Scientist: An arginine in a short loop, right next to a tryptophan, marks this site on the bacterial UPF0102 protein A2Z21_08125. The binder is an antibody Fv.

The target sequence is: MGKSLERGKRGEKQAADFLRGHGYQIIEENYRWRGGEIDLIARDGDFLVFVEVKARSSEAFGLPEEFVNAAKQHKLIRTAQRYLLQHPTELNVRFDVVALSGGTARLHQNAFSLEG

The starting heavy and light chains are: VH: EVKLHQSGAELVNPGASVKISCKAPGYAFTRYYIEWVKQRPGHGLEWIGEIDPRNGQTNYNEKFKDKATFTADTSSNTAYMQLSSLTSDDSAVYYCAKGSLDYWGQGTTVTVSS VL: DIELTQSPSSMYASLGERVTITCKASQDVLGFLNWFQQKPGKSPKTLIYHADILQDGVPSRFSGSGSGQDYSLIISSLEFEDMGIYYCLQILAVPATFGGGTKLELK

A model of the two together, with the target as the first chain:
Amino acid sequence: MGKSLERGKRGEKQAADFLRGHGYQIIEENYRWRGGEIDLIARDGDFLVFVEVKARSSEAFGLPEEFVNAAKQHKLIRTAQRYLLQHPTELNVRFDVVALSGGTARLHQNAFSLEG
Amino acid sequence: EVKLHQSGAELVNPGASVKISCKAPGYAFTRYYIEWVKQRPGHGLEWIGEIDPRNGQTNYNEKFKDKATFTADTSSNTAYMQLSSLTSDDSAVYYCAKGSLDYWGQGTTVTVSS
Amino acid sequence: DIELTQSPSSMYASLGERVTITCKASQDVLGFLNWFQQKPGKSPKTLIYHADILQDGVPSRFSGSGSGQDYSLIISSLEFEDMGIYYCLQILAVPATFGGGTKLELK
Repeated sequence: MGKSLERGKRGEKQAADFLRGHGYQIIEENYRWRGGEIDLIARDGDFLVFVEVKARSSEAFGLPEEFVNAAKQHKLIRTAQRYLLQHPTELNVRFDVVALSGGTARLHQNAFSLEG
Repeated sequence: EVKLHQSGAELVNPGASVKISCKAPGYAFTRYYIEWVKQRPGHGLEWIGEIDPRNGQTNYNEKFKDKATFTADTSSNTAYMQLSSLTSDDSAVYYCAKGSLDYWGQGTTVTVSS
Repeated sequence: DIELTQSPSSMYASLGERVTITCKASQDVLGFLNWFQQKPGKSPKTLIYHADILQDGVPSRFSGSGSGQDYSLIISSLEFEDMGIYYCLQILAVPATFGGGTKLELK
């Protein structure tokens, strides 16, 4: 049954519309490959932005809504690197989180970084 | 842990076709690619290709593009690989694997009589 | 295609010994390199993914390191159950490709 896939798809559409309202240009939705996936890829001014979409009900107890654990961060960063190999750019790269709760969304720009 | 269950061993005639199945848990089936790998003594391991069960998109190793065909059935959570125009070079153990090849099926032995 | 060259092709080691197996890629694989073990007649068992992340259920004596073109699998203290063949695998490119394997035997 595809109910959980449909639910995730609706959340990502909500996030994409929200980002467009904030002046983002959506480049790609649901970038997938064998090594991972990225929910949304967008342009915000001089940034190429990789976006993680989170439902607030999935937040870990005691952690901020924009929190992405280290394992998930590694997967997102590696998948972003894979995307950049295929789509070279001179834009700066950023990782944002969109947190969804019912009909509302919050944007957390630069929610995590390439620590290094 | 992801458990991938493959169909049983096949003994087939040259020129025939065989279809190997790979069943995954429903909660995982559409979230990851299904990868197919061939293993023969003396030839090592060879990646055949992959399918995204969510949308049916495939990527084939050029070496196998005229040999293998992938399909996926989300209602049964099963991926399939069909091998066609079989020759003795196709006798091997075939594995399915999840995603970044982090969980593997038990393998399916295909023996082409000759 | 990205070629992976494993060294050594075979080795003998004693129980408790530190074992290192290397994998060199013909080009940068950006850490998209896995290590797996295969015992005779058995399916592969992934040990390390993304160069240095330990797979669930794998003993902590296994570790991985490396970047770019050069990667290593390390067994800090060899146990009897660690005998088998070890392979590296890159998943960055299409096609994904495998190393030739390293057979590890008890001395």

Numbering runs sequentially along each chain, not by an antibody scheme. How does the binder meet that arginine?

Colleague: Every structure and outcome here is a computed prediction, with no experiment behind it. The arginine, target R34, forms salt bridges with heavy E35 and E50. Heavy Y33 and light F32 lie against its neighbour, target W33.

Scientist: What comes of heavy R31K, Y32S and Y33L, together in CDR-H1?

Colleague: This design is expected to enhance affinity and becomes the current lead. Heavy K31 gains a salt bridge to target D39, while heavy S32 makes only glancing contact. The leucine stays against target W33 and R34 but gives up the tyrosine's hydrogen bond to the target R32 backbone. The pose shifts, so heavy S100 bonds to the backbone of target G35 and G36, and heavy E35 loses its salt bridge. Smaller side chains may let the loop settle differently, though no single edit can take the credit.

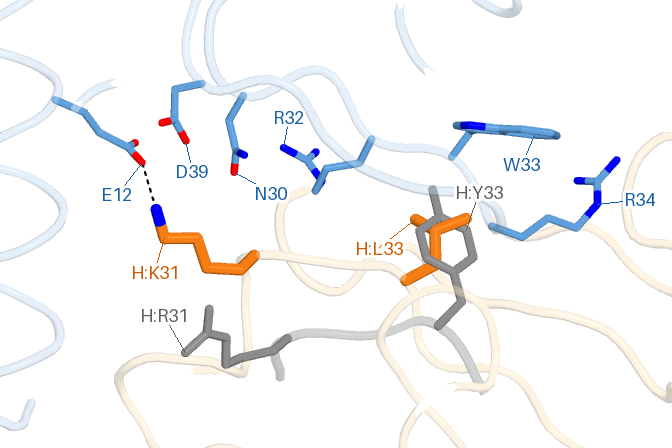
Heavy Y33L and R31K are shown near target R32, W33, R34 and D39, with old side chains gray, new ones orange and target residues blue. These views use one predicted model apiece and draw its polar contacts as dashes; some don't hold up in repeat predictions, and the text doesn't count them.

Scientist: What about heavy K31R and S32D, with light D52T in CDR-L2?

Colleague: Those are expected to reduce affinity sharply. The current lead has salt bridges from heavy K31 to target D39 and from light D52 to target R78, but the variant yields no reliable structure to compare. Removing the light-chain acid could hurt, as could placing a new acid near target E37.

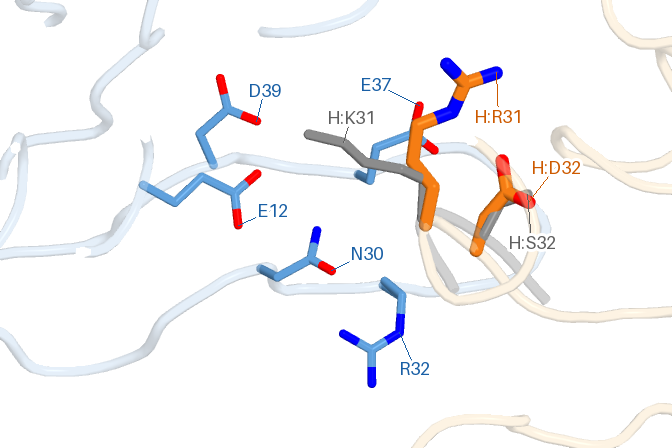
Heavy K31R and S32D are overlaid on the earlier pose, near target R32, E37 and D39.

Scientist: And heavy G99W alone, in CDR-H3?

Colleague: It is expected to enhance affinity, and is carried forward into the current lead. The glycine only grazes target K75, whereas the tryptophan rests against target R34. A broad aromatic ring suits arginine's flat, charged end, which plausibly explains the gain. Nearby, heavy S100 trades its bonds to the target glycines for one to target E37, light Y49 bonds to the target G35 backbone, and heavy D102 loses a salt bridge to target K75.

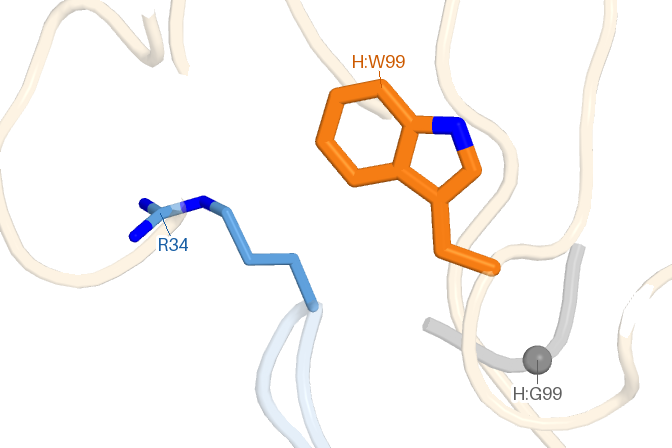
Heavy G99W is shown beside target R34, with the old binder laid onto the new pose.

Scientist: How does a design with heavy E50D, light I53K and light L92M fare?

Colleague: It is expected to reduce affinity. In CDR-H2, the shorter aspartate loses the glutamate's salt bridge to target R34, suggesting that reach matters as well as charge. Light K53 still lies against target H74, and light M92 adds backbone hydrogen bonds to target R34 and R82, without rescuing the combination.

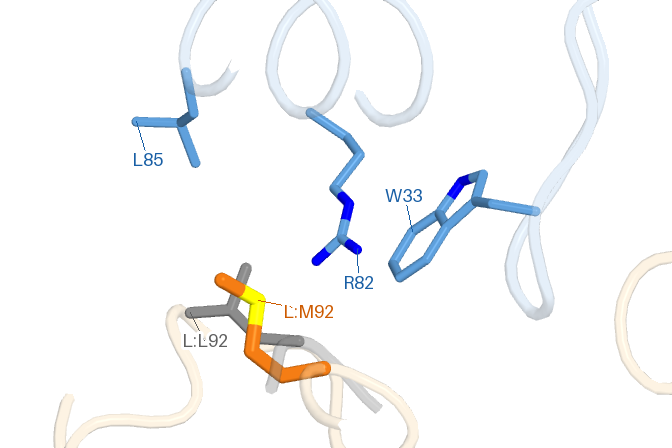
Light L92M is shown with target W33, R82 and L85.

Scientist: Suppose the edits are heavy S32V and L33R, plus light L30S in CDR-L1?

Colleague: Reduced affinity is expected. The valine gains contact with target E37, and the arginine bonds to the target R32 backbone, but the serine loses light L30's hydrophobic contact with target L85. That loss may matter, as may adding positive charge near target R32 and R34.

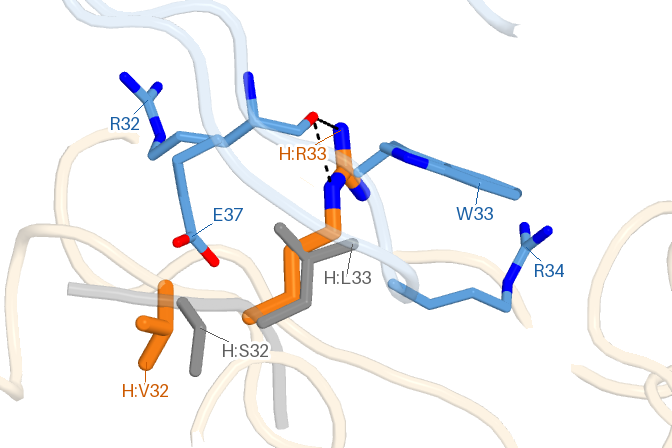
Heavy L33R and S32V appear with target R32, W33, R34 and E37.

Scientist: What happens with heavy L33F, heavy W99G and light L30N?

Colleague: Together they are expected to reduce affinity. The phenylalanine adds contact with target R34, and heavy E35 regains its salt bridge there, but the glycine hardly reaches that arginine. Light N30 stays against target L85 while losing a backbone bond to target R78. Since the tryptophan helps on its own, its removal is the likeliest cause.

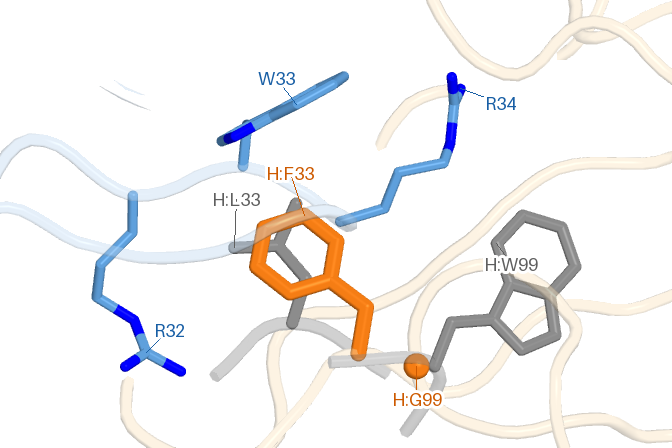
Heavy L33F and W99G are drawn beside target R32, W33 and R34.

Scientist: And heavy W99G with heavy S100G and light L92E?

Colleague: A large reduction in affinity is expected. The ring against target R34 disappears, along with the serine's hydrogen bond to target E37. Heavy G100 makes a backbone bond to target R34 instead, while light E92 forms no salt bridge despite the nearby arginines. Adjacent glycines may also leave CDR-H3 too flexible.

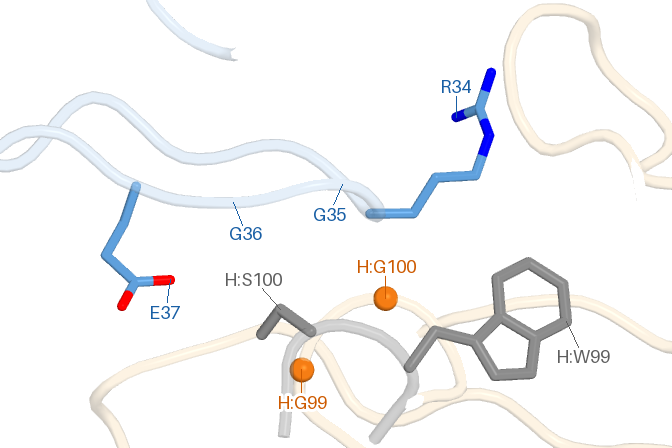
Heavy S100G and W99G are shown along target R34, G35, G36 and E37.

Scientist: What does light F32Q do by itself in CDR-L1?

Colleague: That edit is expected to reduce affinity. The phenylalanine spans target W33 and the helix residues R78 and R82, while glutamine keeps only W33. The ring apparently supplies a broad surface that a narrow, polar side chain cannot.

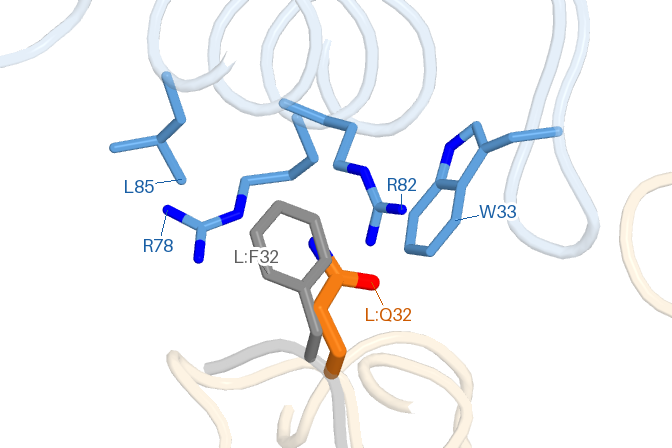
Light F32Q appears with target W33, R78, R82 and L85.

Scientist: And light I91D, in CDR-L3?

Colleague: It is expected to reduce affinity greatly. The isoleucine nestles against target W33 and R34, and its backbone bonds to R34. With aspartate, no dependable pose emerges. An acid near arginine sounds attractive, but burying a charge in place of a hydrophobic contact probably costs too much.

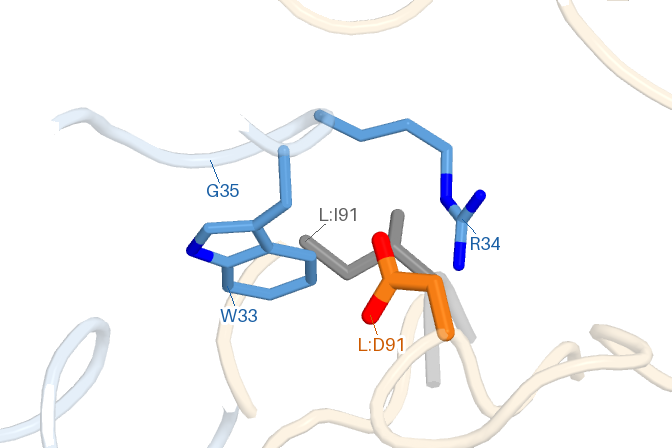
Light I91D is shown near target W33, R34 and G35.

Scientist: How about light F32L, I91L and L92I?

Colleague: This design is expected to reduce affinity. Light L91 preserves the isoleucine's contacts, and light I92 gains one with target L85. Light L32, however, loses target R78 and R82 just as glutamine does, so hydrophobicity alone seems insufficient there.

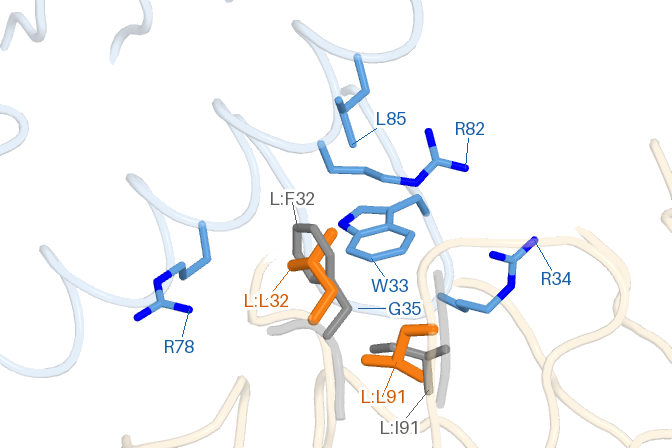
Light I91L and F32L are drawn with target W33, R34, R78 and R82.

Scientist: What follows from heavy R54Y, heavy S100E and light G31R?

Colleague: The expectation is much reduced affinity. In CDR-H2, the tyrosine removes a like-charge pairing with target R32, touches target L5 and K9, and bonds to target N30. But the glutamate puts negative charge beside target E37, replacing the serine's hydrogen bond, and light positions 30 and 31 lose their backbone bonds to target R78. These costs may mask any benefit from the tyrosine.

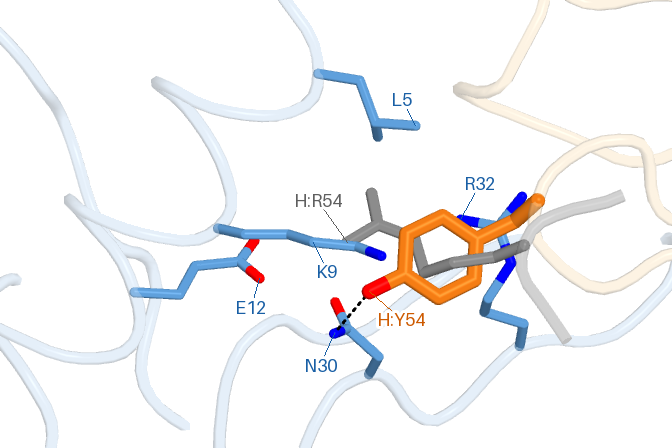
Heavy R54Y is shown among target L5, K9, N30 and R32.

Scientist: Where do heavy D52S, light G31L and light F32D lead?

Colleague: They are expected to reduce affinity. Heavy position 52 exchanges its salt bridge to target R32 for a hydrogen bond. Light D32 gains a salt bridge to target R78 but loses target R82, and light positions 30 and 31 again lose their backbone bonds. The new charge pair apparently cannot cover those losses.

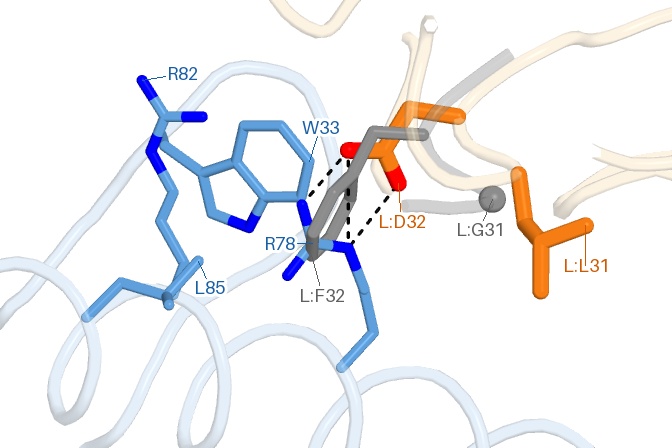
Light F32D and G31L appear beside target W33, R78, R82 and L85.

Scientist: What about heavy G26S and T30I in CDR-H1, with light Y49M in the framework?

Colleague: Enhanced affinity is expected, and this design becomes the current lead. Heavy I30 settles against target L5, which the threonine only brushes, while heavy S26 stays peripheral. The methionine gives up the tyrosine's bond to the target G35 backbone and most of its contact with G35 and K75, while heavy S100 gains contact with target G36. The new hydrophobic pairing may help, but the contacts do not single out a cause.

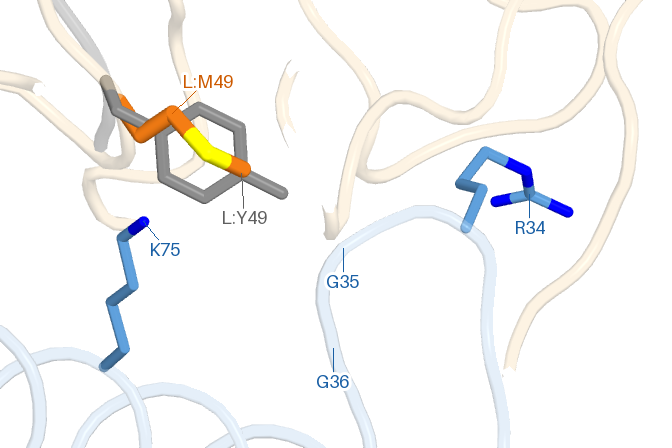
Light Y49M is shown with target R34, G35, G36 and K75.

Scientist: How do heavy D52E, heavy S100T and light I91A compare with that?

Colleague: They are expected to reduce affinity. The longer glutamate loses the salt bridge to target R32, the threonine loses the hydrogen bond to target E37, and the alanine no longer reaches target W33. Each keeps its chemical class, so shape is probably the issue.

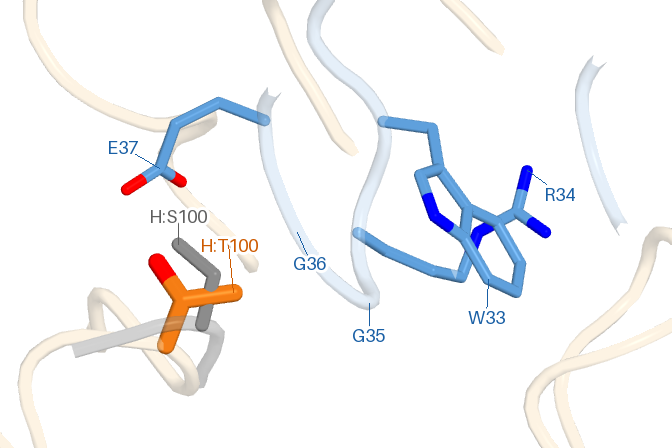
Heavy S100T is drawn near target G35, G36 and E37.

Scientist: And heavy Y27N, I30Q and L33M?

Colleague: Affinity is expected to stay about the same, so the current lead stands. Heavy position 27 remains marginal, the glutamine loosens contact with target L5, and the methionine keeps target W33 while swapping R32 for R34. Heavy R54 gains a bond to target N30. Either these changes balance or the L5 contact matters little.

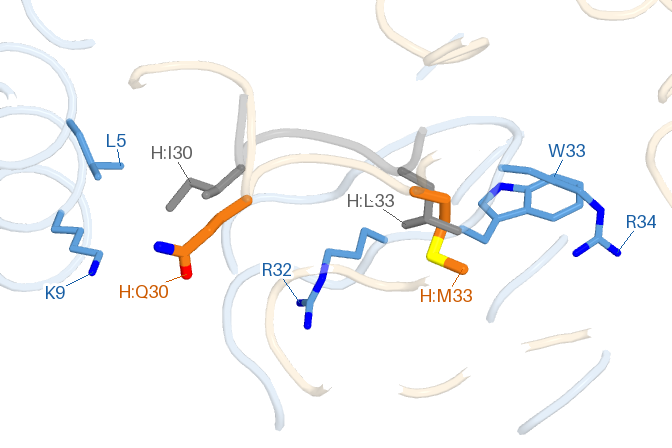
Heavy L33M and I30Q appear with target L5, R32, W33 and R34.

Scientist: Which design is best overall?

Colleague: The one carrying heavy G26S, T30I, R31K, Y32S, Y33L and G99W with light Y49M, which together are expected to enhance affinity greatly over the start.

Its sequence is: VH: EVKLHQSGAELVNPGASVKISCKAPSYAFIKSLIEWVKQRPGHGLEWIGEIDPRNGQTNYNEKFKDKATFTADTSSNTAYMQLSSLTSDDSAVYYCAKWSLDYWGQGTTVTVSS VL: DIELTQSPSSMYASLGERVTITCKASQDVLGFLNWFQQKPGKSPKTLIMHADILQDGVPSRFSGSGSGQDYSLIISSLEFEDMGIYYCLQILAVPATFGGGTKLELK

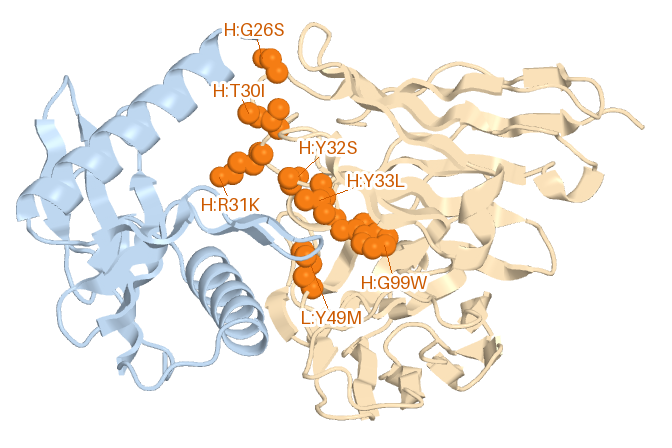
The whole final complex shows the target in pale blue and the binder in pale orange, with side chains that differ from the start as orange spheres.

Scientist: So what does this target want from a binder?

Colleague: The predictions favor enclosing target W33 and R34 with aromatic and hydrophobic side chains. Single edits support tryptophan at heavy 99, phenylalanine at light 32, and isoleucine over an acid at light 91. Less directly, combined edits favor acids of matching length, with heavy E50 for target R34 and heavy D52 for target R32. They also point to serine at heavy 100 for target E37, and leucine or methionine at heavy 33. The predictions argue against stripping those rings, burying charge at light 91, placing acids beside target E37, or assuming that a similar side chain will keep a polar contact.